Tuning a nanobody against an AraC/XylS-type domain

The starting design is a 116-residue nanobody that sits against a mostly helical surface of an HTH araC/xylS-type domain-containing protein from Methylocystis bryophila. Every structure and binding outcome here is computed, and none is measured.

Target sequence: MARTTSSALPIRPTAVFVRGAYALIEANYQKELSITDISAALEIGPYHLMREFRRHIGIPMQALQSQFRVEFGKKLLRQGLPVAEVSLEAGFADQGHFTKRFREIVGAPAAAYQRNSQGVGA

Starting nanobody: EVQLVESGGGQVETGGSLRLSCQASGSVSSIYFVAWFRQRPGKEREFVATIGIKRGTTTYGSSVKGRFTISRDNAKSTVYLQMNSLKPEDTAVYYCYALEDDDDSWGQGTQVTVSS

In silico complex, binder last:
Amino acid sequence: MARTTSSALPIRPTAVFVRGAYALIEANYQKELSITDISAALEIGPYHLMREFRRHIGIPMQALQSQFRVEFGKKLLRQGLPVAEVSLEAGFADQGHFTKRFREIVGAPAAAYQRNSQGVGA
Amino acid sequence: EVQLVESGGGQVETGGSLRLSCQASGSVSSIYFVAWFRQRPGKEREFVATIGIKRGTTTYGSSVKGRFTISRDNAKSTVYLQMNSLKPEDTAVYYCYALEDDDDSWGQGTQVTVSS
Repeated sequence: MARTTSSALPIRPTAVFVRGAYALIEANYQKELSITDISAALEIGPYHLMREFRRHIGIPMQALQSQFRVEFGKKLLRQGLPVAEVSLEAGFADQGHFTKRFREIVGAPAAAYQRNSQGVGA
Repeated sequence: EVQLVESGGGQVETGGSLRLSCQASGSVSSIYFVAWFRQRPGKEREFVATIGIKRGTTTYGSSVKGRFTISRDNAKSTVYLQMNSLKPEDTAVYYCYALEDDDDSWGQGTQVTVSS
């Protein structure tokens, strides 16, 4: 599958382990993959990884994961899936966590977003 | 620039085993680590396993830990994924991925199908 380039983050020179961490998060946002696991895979200290990731990417690693999960959730909501099902498919422990993160990132509650995406005639 | 070729996919029954291979060629000295990813039907691509080239450190996705083993043969520039105790949920296209100093490379993928 070709890599999507729709990210809002700018392209810039980045240490190889930061690019590796980004790739691992992008491929695992629906599942739990700890900073310890990522740092082990890249053979680099976890504190060093987190510091350099934030410095080069501009947001913490867990924030990037939440962004991927919420963007996937938006897609499923537009397809009409129930919010509870969307939250689990996107990788959240429960609907409460999903709706909180969704509101923080999107600026509107997930249910309201879904109603608007279905339109008045839907 | 690195080229990756996967092999070893196929059909196997539940509980069976397969071994995938990922052979690298080209500028292989630039590889930082190798990973296996998979894409199950109707799902996004997900992480399976990684192996670091310098120290050989391995990591595994939670759904495969204890059943899959990643290993390497540096003389052959090949990374293996031994898949044991296979389940229907393991049915996917499996992709090899190499992280390089200045780039990254994906293989074309190999189909694994686990029948019940």

Residues are numbered sequentially along each chain, not by an antibody scheme. In the binder's CDR1 loop, Y32 rests on target V16, and F33 on target L24 and L42. CDR2 covers target A40 and A41 and hydrogen-bonds to E43, while the CDR3 backbone bonds to target R19. The framework contributes too, with F47 lying against target L24, N28 and L33. Each round mutates the parent, meaning the best binder so far.

1. Are Y to V at position 32 and D to T at position 104 good or bad for binding? Neither, really: predicted binding holds about steady. The smaller V32 only grazes target V16 and F17, where tyrosine rests on V16. Binder D104 has no lasting partner, and threonine just brushes target R19. The parent stays.

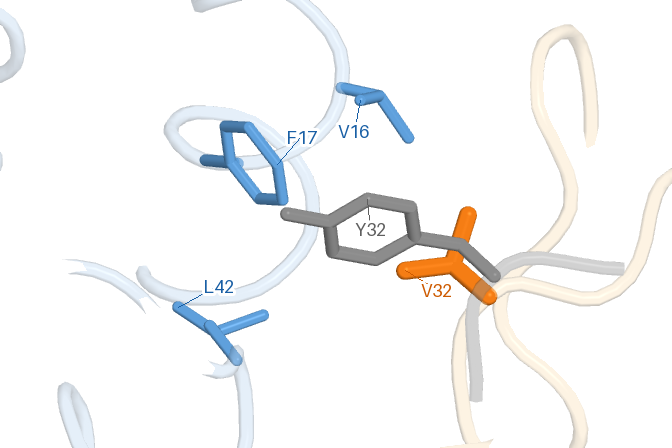
Y to V at position 32 beside target V16, F17 and L42, with the old side chain gray, the new one orange and target residues blue. Dashes in these pictures mark polar contacts in a single prediction; the description keeps to bonds found in a majority of the models.

2. How does D to W at position 104 fare against the parent? Far worse in the prediction, with no reliable placement on the target. The aspartate has no steady contact to lose, so the trouble may lie in accommodating a bulky, hydrophobic ring.

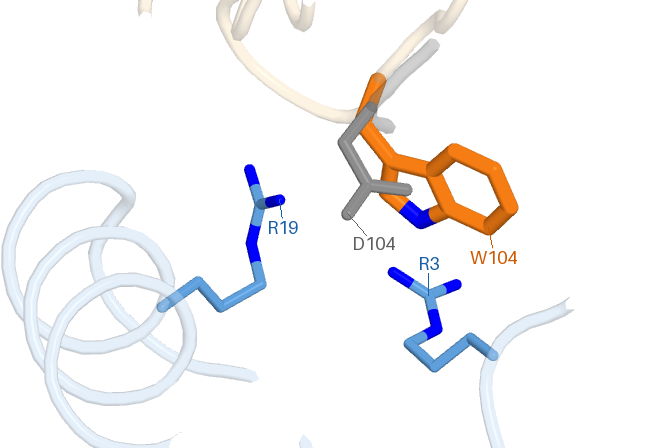
D to W at position 104, overlaid on the parent's pose, with target R3 and R19.

3. If I introduce Y to E at position 97, does binding go down? Yes, predicted binding drops sharply, and the pose becomes uncertain. Binder Y97 only skims target A23, which hardly explains the loss. Its ring may instead support the base of CDR3.

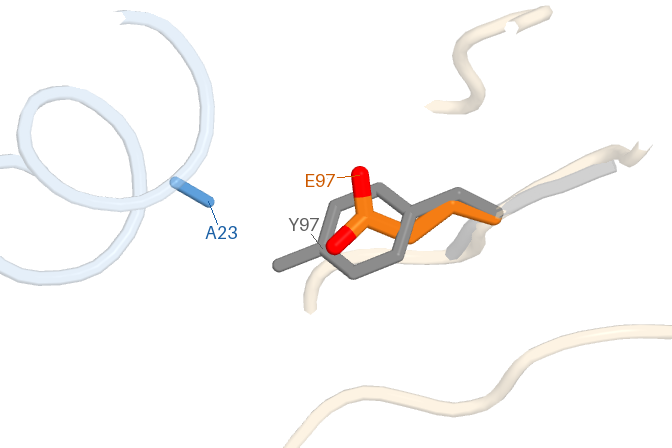
Y to E at position 97, overlaid on the parent's pose, with target A23.

4. Do R to H at position 55, G to N at 56, T to F at 57 and T to I at 59 make a stronger binder? No, it is predicted to be much weaker, without a dependable pose. In the parent, positions 55 to 57 hydrogen-bond to target E43, and T59 covers target A40 and A41. That network is probably disrupted, though no single mutation can be blamed.

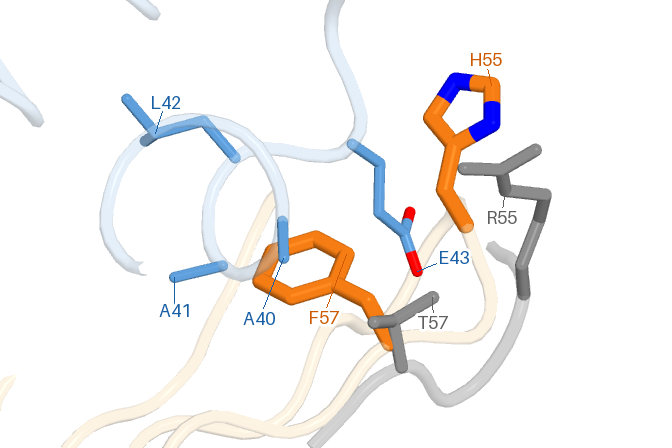
R to H at position 55 and T to F at 57, overlaid on the parent's pose, with target A40 through E43.

5. Are F to E at position 33 and T to I at position 50 a good idea? Modelled binding stays about level, but in a different pose. The original residues lie on target L24, L42 and A41, whereas their replacements just brush target S34, I35 and T36. Such faint contacts do not explain the tie, and the parent is kept.

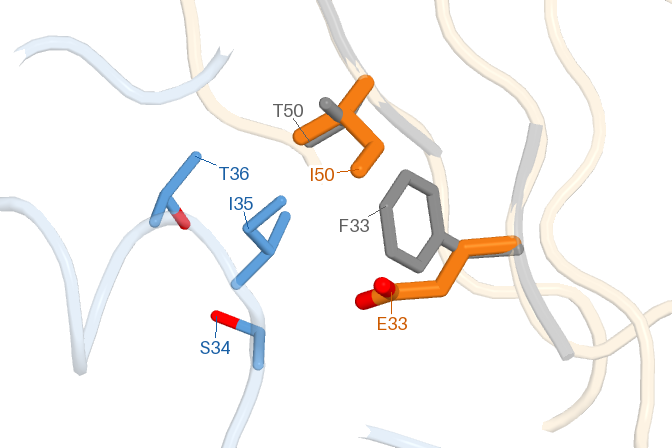
F to E at position 33 and T to I at 50, with the parent overlaid on the variant's pose, near target S34, I35 and T36.

6. How does the binder fare with G to Y at position 52 and E to D at position 100? It is predicted to fare far worse, and no convincing complex emerges. Binder G52 sits close to target A41 and E43, where a ring may not fit. Binder E100 bonds to target R19 through its backbone, so that change could also contribute.

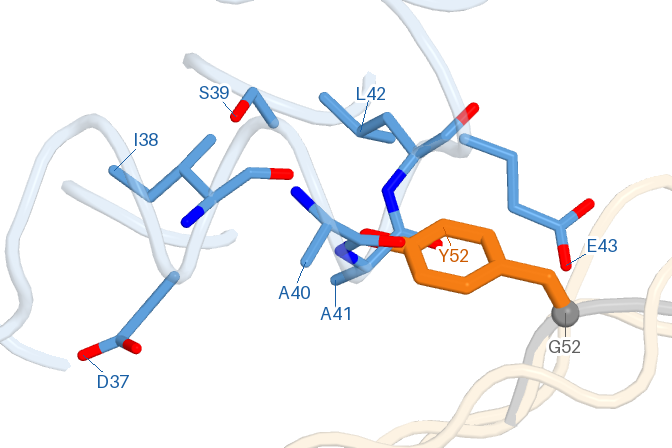
G to Y at position 52, overlaid on the parent's pose, with target D37 through E43.

7. Does binding fall with G to R at position 52 and D to S at position 101? Yes, computed binding falls steeply, leaving the pose unresolved. Arginine might seem a match for nearby target E43, but this second large replacement suggests that position 52 lacks room. Replacing D101, whose backbone bonds to target R19, clouds that inference.

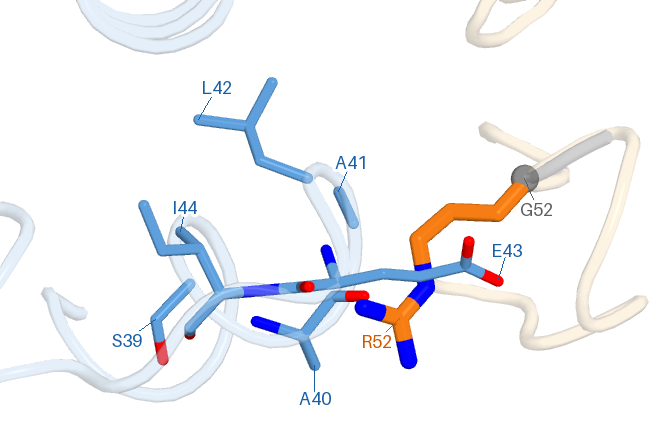
G to R at position 52, overlaid on the parent's pose, with target S39 through I44.

8. Is the binder stronger with F to Y at position 33, K to R at 54, G to R at 56 and D to E at 104? No, it is modelled as much weaker, with no trustworthy placement. Tyrosine would bring a hydroxyl toward hydrophobic target L24 and L42, and losing G56 may distort a backbone that bonds to target E43. The effects cannot be separated.

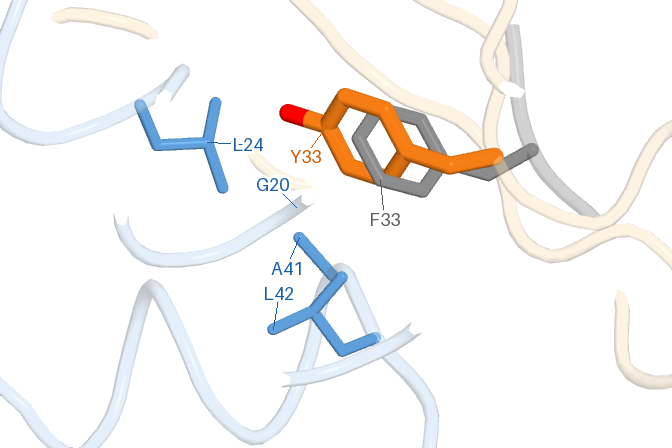
F to Y at position 33, overlaid on the parent's pose, with target G20, L24, A41 and L42.

9. Is D to V at position 104 a good idea or a bad one? A bad one: predicted binding drops, and the pose is uncertain. Again, no steady contact is at stake. Similarly shaped threonine is tolerated in round 1, alongside another mutation, hinting that this position prefers something small and polar.

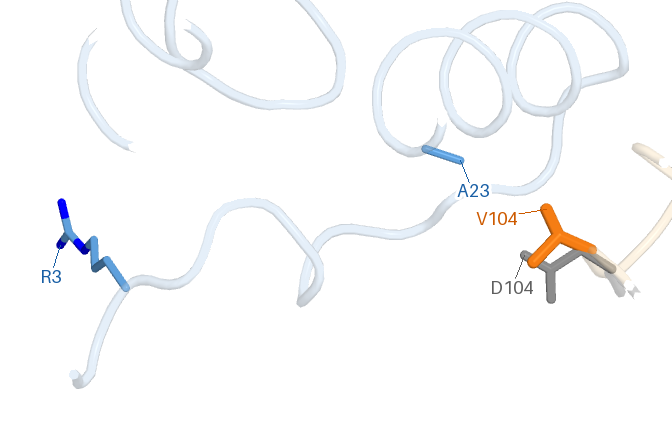
D to V at position 104, with target R3 and A23.

10. How does F to M at position 33 compare with the parent? It fares better in the prediction. Methionine keeps the contact with target L42 and trades L24 for A41, perhaps because a flexible hydrophobic chain fits more easily than a ring. Binder Y32 gains target F17, and binder D104 forms a salt bridge with target R19, although binder F47 loses a hydrogen bond to target N28. This variant becomes the parent.

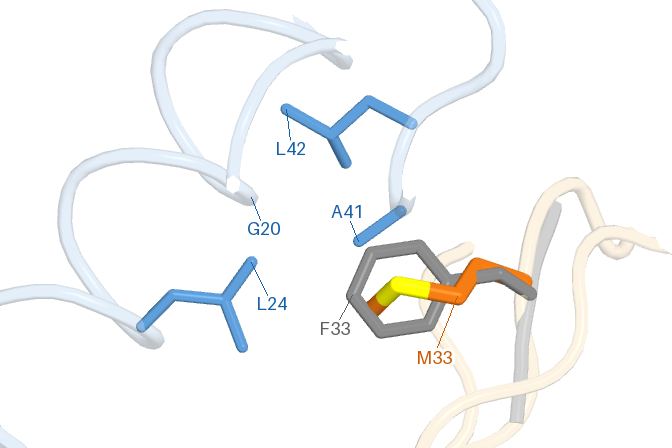
F to M at position 33, with target G20, L24, A41 and L42.

11. If I introduce R to Y at position 55 and T to L at position 59, does binding go down? No, predicted binding goes up. Y55 still lies against target E43 and keeps its own backbone bond there. L59 leaves target A40 to span L33, D37 and A41, while binder M33 and T50 ease off target A41. Leucine's longer hydrophobic reach plausibly helps, but the mutations share the credit, and both carry forward.

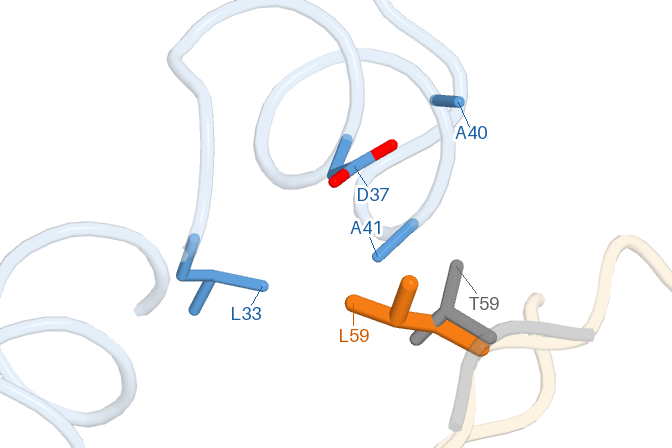
T to L at position 59, with target L33, D37, A40 and A41.

12. Does K to A at position 54 make a stronger binder? No, the two are computed to be about equivalent. The hydrogen bond to target E43 comes from the backbone, which alanine retains, so the lysine's charge seems dispensable. The parent is unchanged.

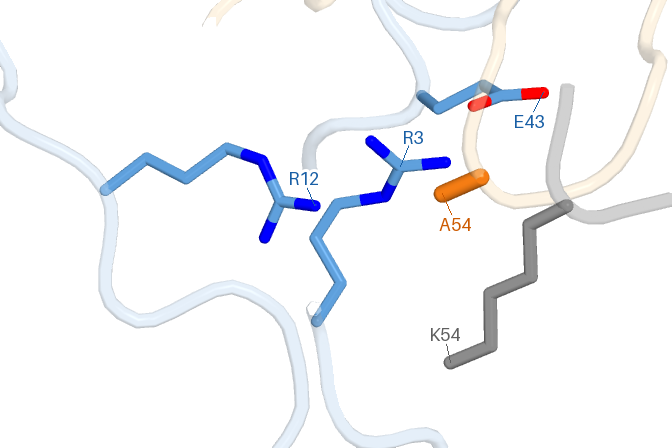
K to A at position 54, with target R3, R12 and E43.

13. Is T to S at position 57 good or bad for binding? Neither, as expected binding stays about the same. Serine retains a hydroxyl and the hydrogen bonds to target E43. Contact with target A40 goes along with the methyl group, apparently at little cost. The parent keeps threonine.

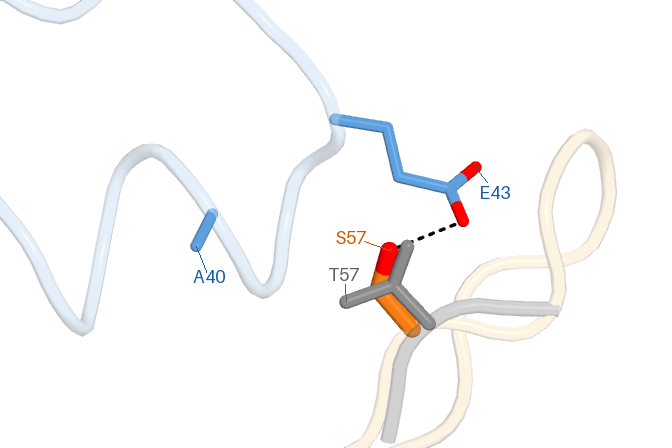
T to S at position 57, with target A40 and E43.

14. How does the binder fare with Y to V at position 32, V to M at 34, K to A at 54 and D to Y at 102? It is predicted to fare better. V32 keeps target V16 and swaps F17 for R12, A54 reaches target L9, and Y102 rests on target P13, where aspartate only grazes R19. Position 34 stays out of the interface. The backbone of binder residues 29 to 31 also gains hydrogen bonds to target R12. Engaging this target loop may explain the gain, though no mutation earns sole credit. All four enter the parent.

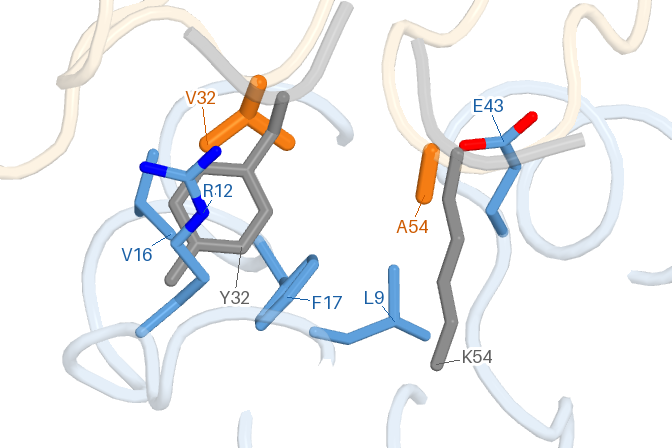
Y to V at position 32 and K to A at 54, with target L9, R12, V16, F17 and E43.

15. Does binding drop with L to T at position 59 and Y to E at position 102? Yes, modelled binding drops. T59 retreats from target L33 and D37 to A40 and A41, and E102 only skims target P13 and R19. Binder M33 and T50 regain target A41, but M33 loses target L42. Reduced hydrophobic coverage at either site could be responsible.

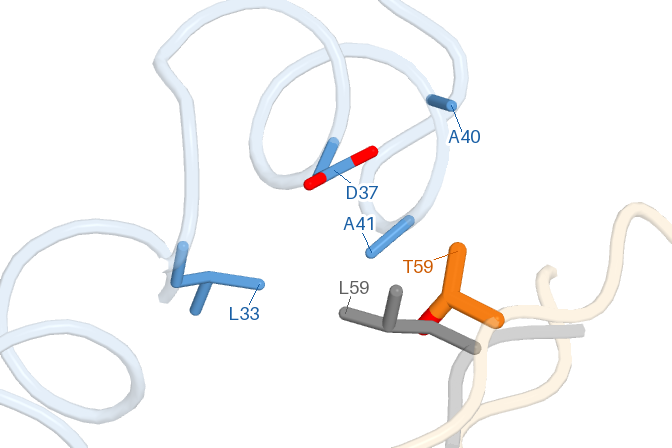
L to T at position 59, with target L33, D37, A40 and A41.

16. Is the binder stronger with V to T at position 28 and T to S at position 57? No, it is predicted to be about equal. Position 28 has no lasting target contact either way, and S57 again holds target E43 while releasing A40. Neither mutation is kept.

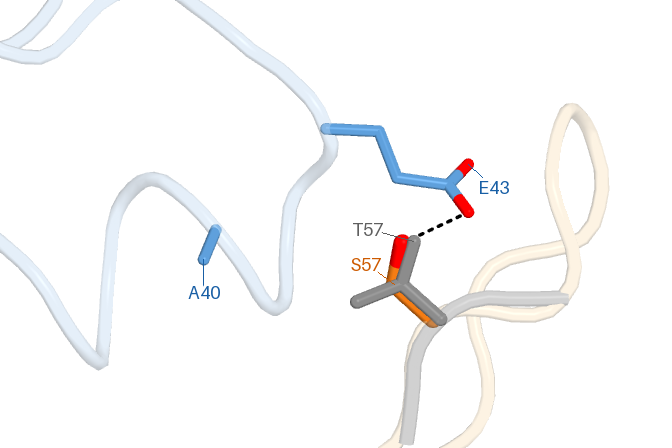
T to S at position 57, beside target A40 and E43.

17. Are S to G at position 29, I to T at 31, I to K at 53 and L to S at 59 a good idea? No, computed binding falls sharply, and the pose shifts. CDR1 loses its hold on target R12, binder M33 leaves target L42, and S59 retains only target A41. K53, like isoleucine, merely brushes target E43. The combined losses probably account for the fall.

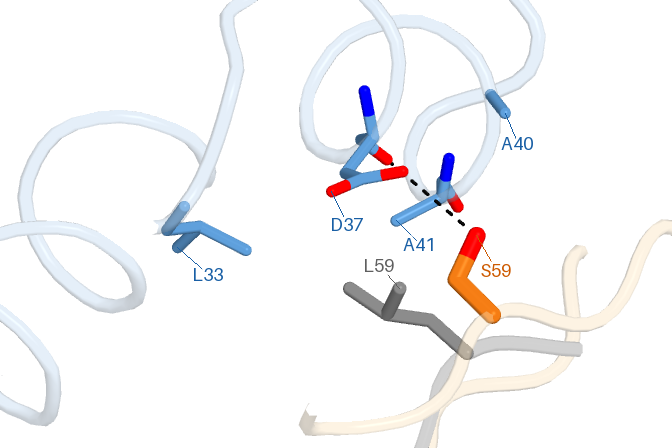
L to S at position 59, with target L33, D37, A40 and A41.

18. How do I to A at position 31 and T to M at position 50 fare? Worse, according to the prediction. A31 keeps the backbone bond to target R12, and M50 presses on target L24, A41 and L42, where threonine makes only glancing contact. Binder F47 and T57 also gain packing, while binder E44 loses target F72. These contacts do not readily explain the decline.

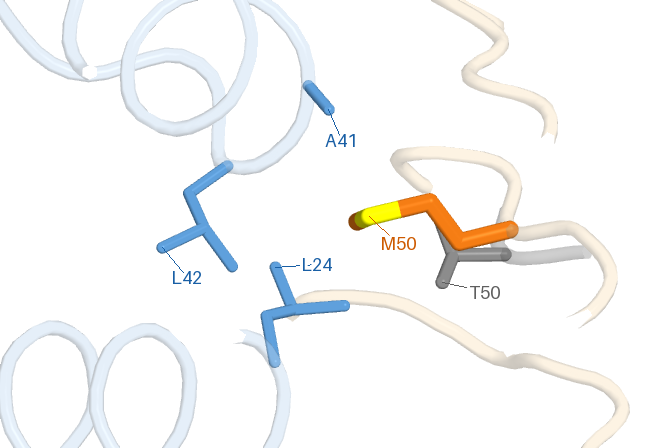
T to M at position 50, with target L24, A41 and L42.

The best design overall comes from round 14 and includes the mutations from rounds 10 and 11. It is predicted to bind far better than the start, with a confidently modelled interface.

Final nanobody: EVQLVESGGGQVETGGSLRLSCQASGSVSSIVMMAWFRQRPGKEREFVATIGIAYGTTLYGSSVKGRFTISRDNAKSTVYLQMNSLKPEDTAVYYCYALEDYDDSWGQGTQVTVSS

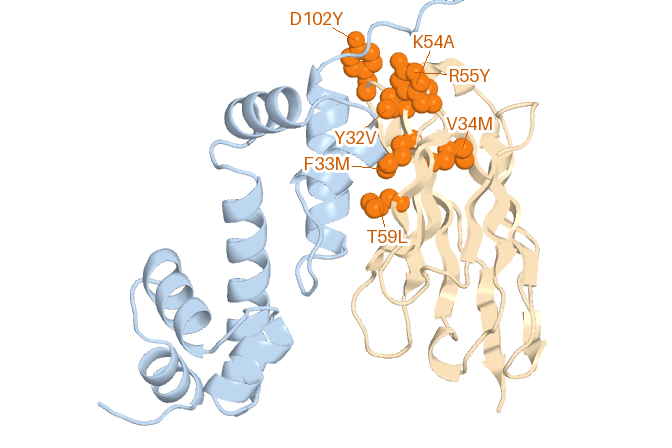
The whole final complex, with the target pale blue, the binder pale orange and side chains that differ from the start as orange spheres.

The predictions favor a binder whose loop backbones hydrogen-bond to charged target residues: positions 29 to 31 with target R12, 54 to 57 with target E43, and 100, 101 and 103 with target R19. Binder D101 and D104 add salt bridges to target R12 and R19, respectively, and either threonine or serine supplies a hydroxyl at 57.

Around these anchors, they favor hydrophobic packing from the binder's unchanged F37, F47 and L99 and from flexible methionine at 33, the only mutation that helps on its own. Leucine at 59, tyrosines at 55 and 102, valine at 32 and alanine at 54 are favored as parts of combinations.

The predictions argue against hydrophobic residues at 104 and glutamate at 97. Less certainly, because the mutations come in groups, they also discourage large residues at 50, replacing the glycines at 52 and 56, and trading L59 for a small polar side chain.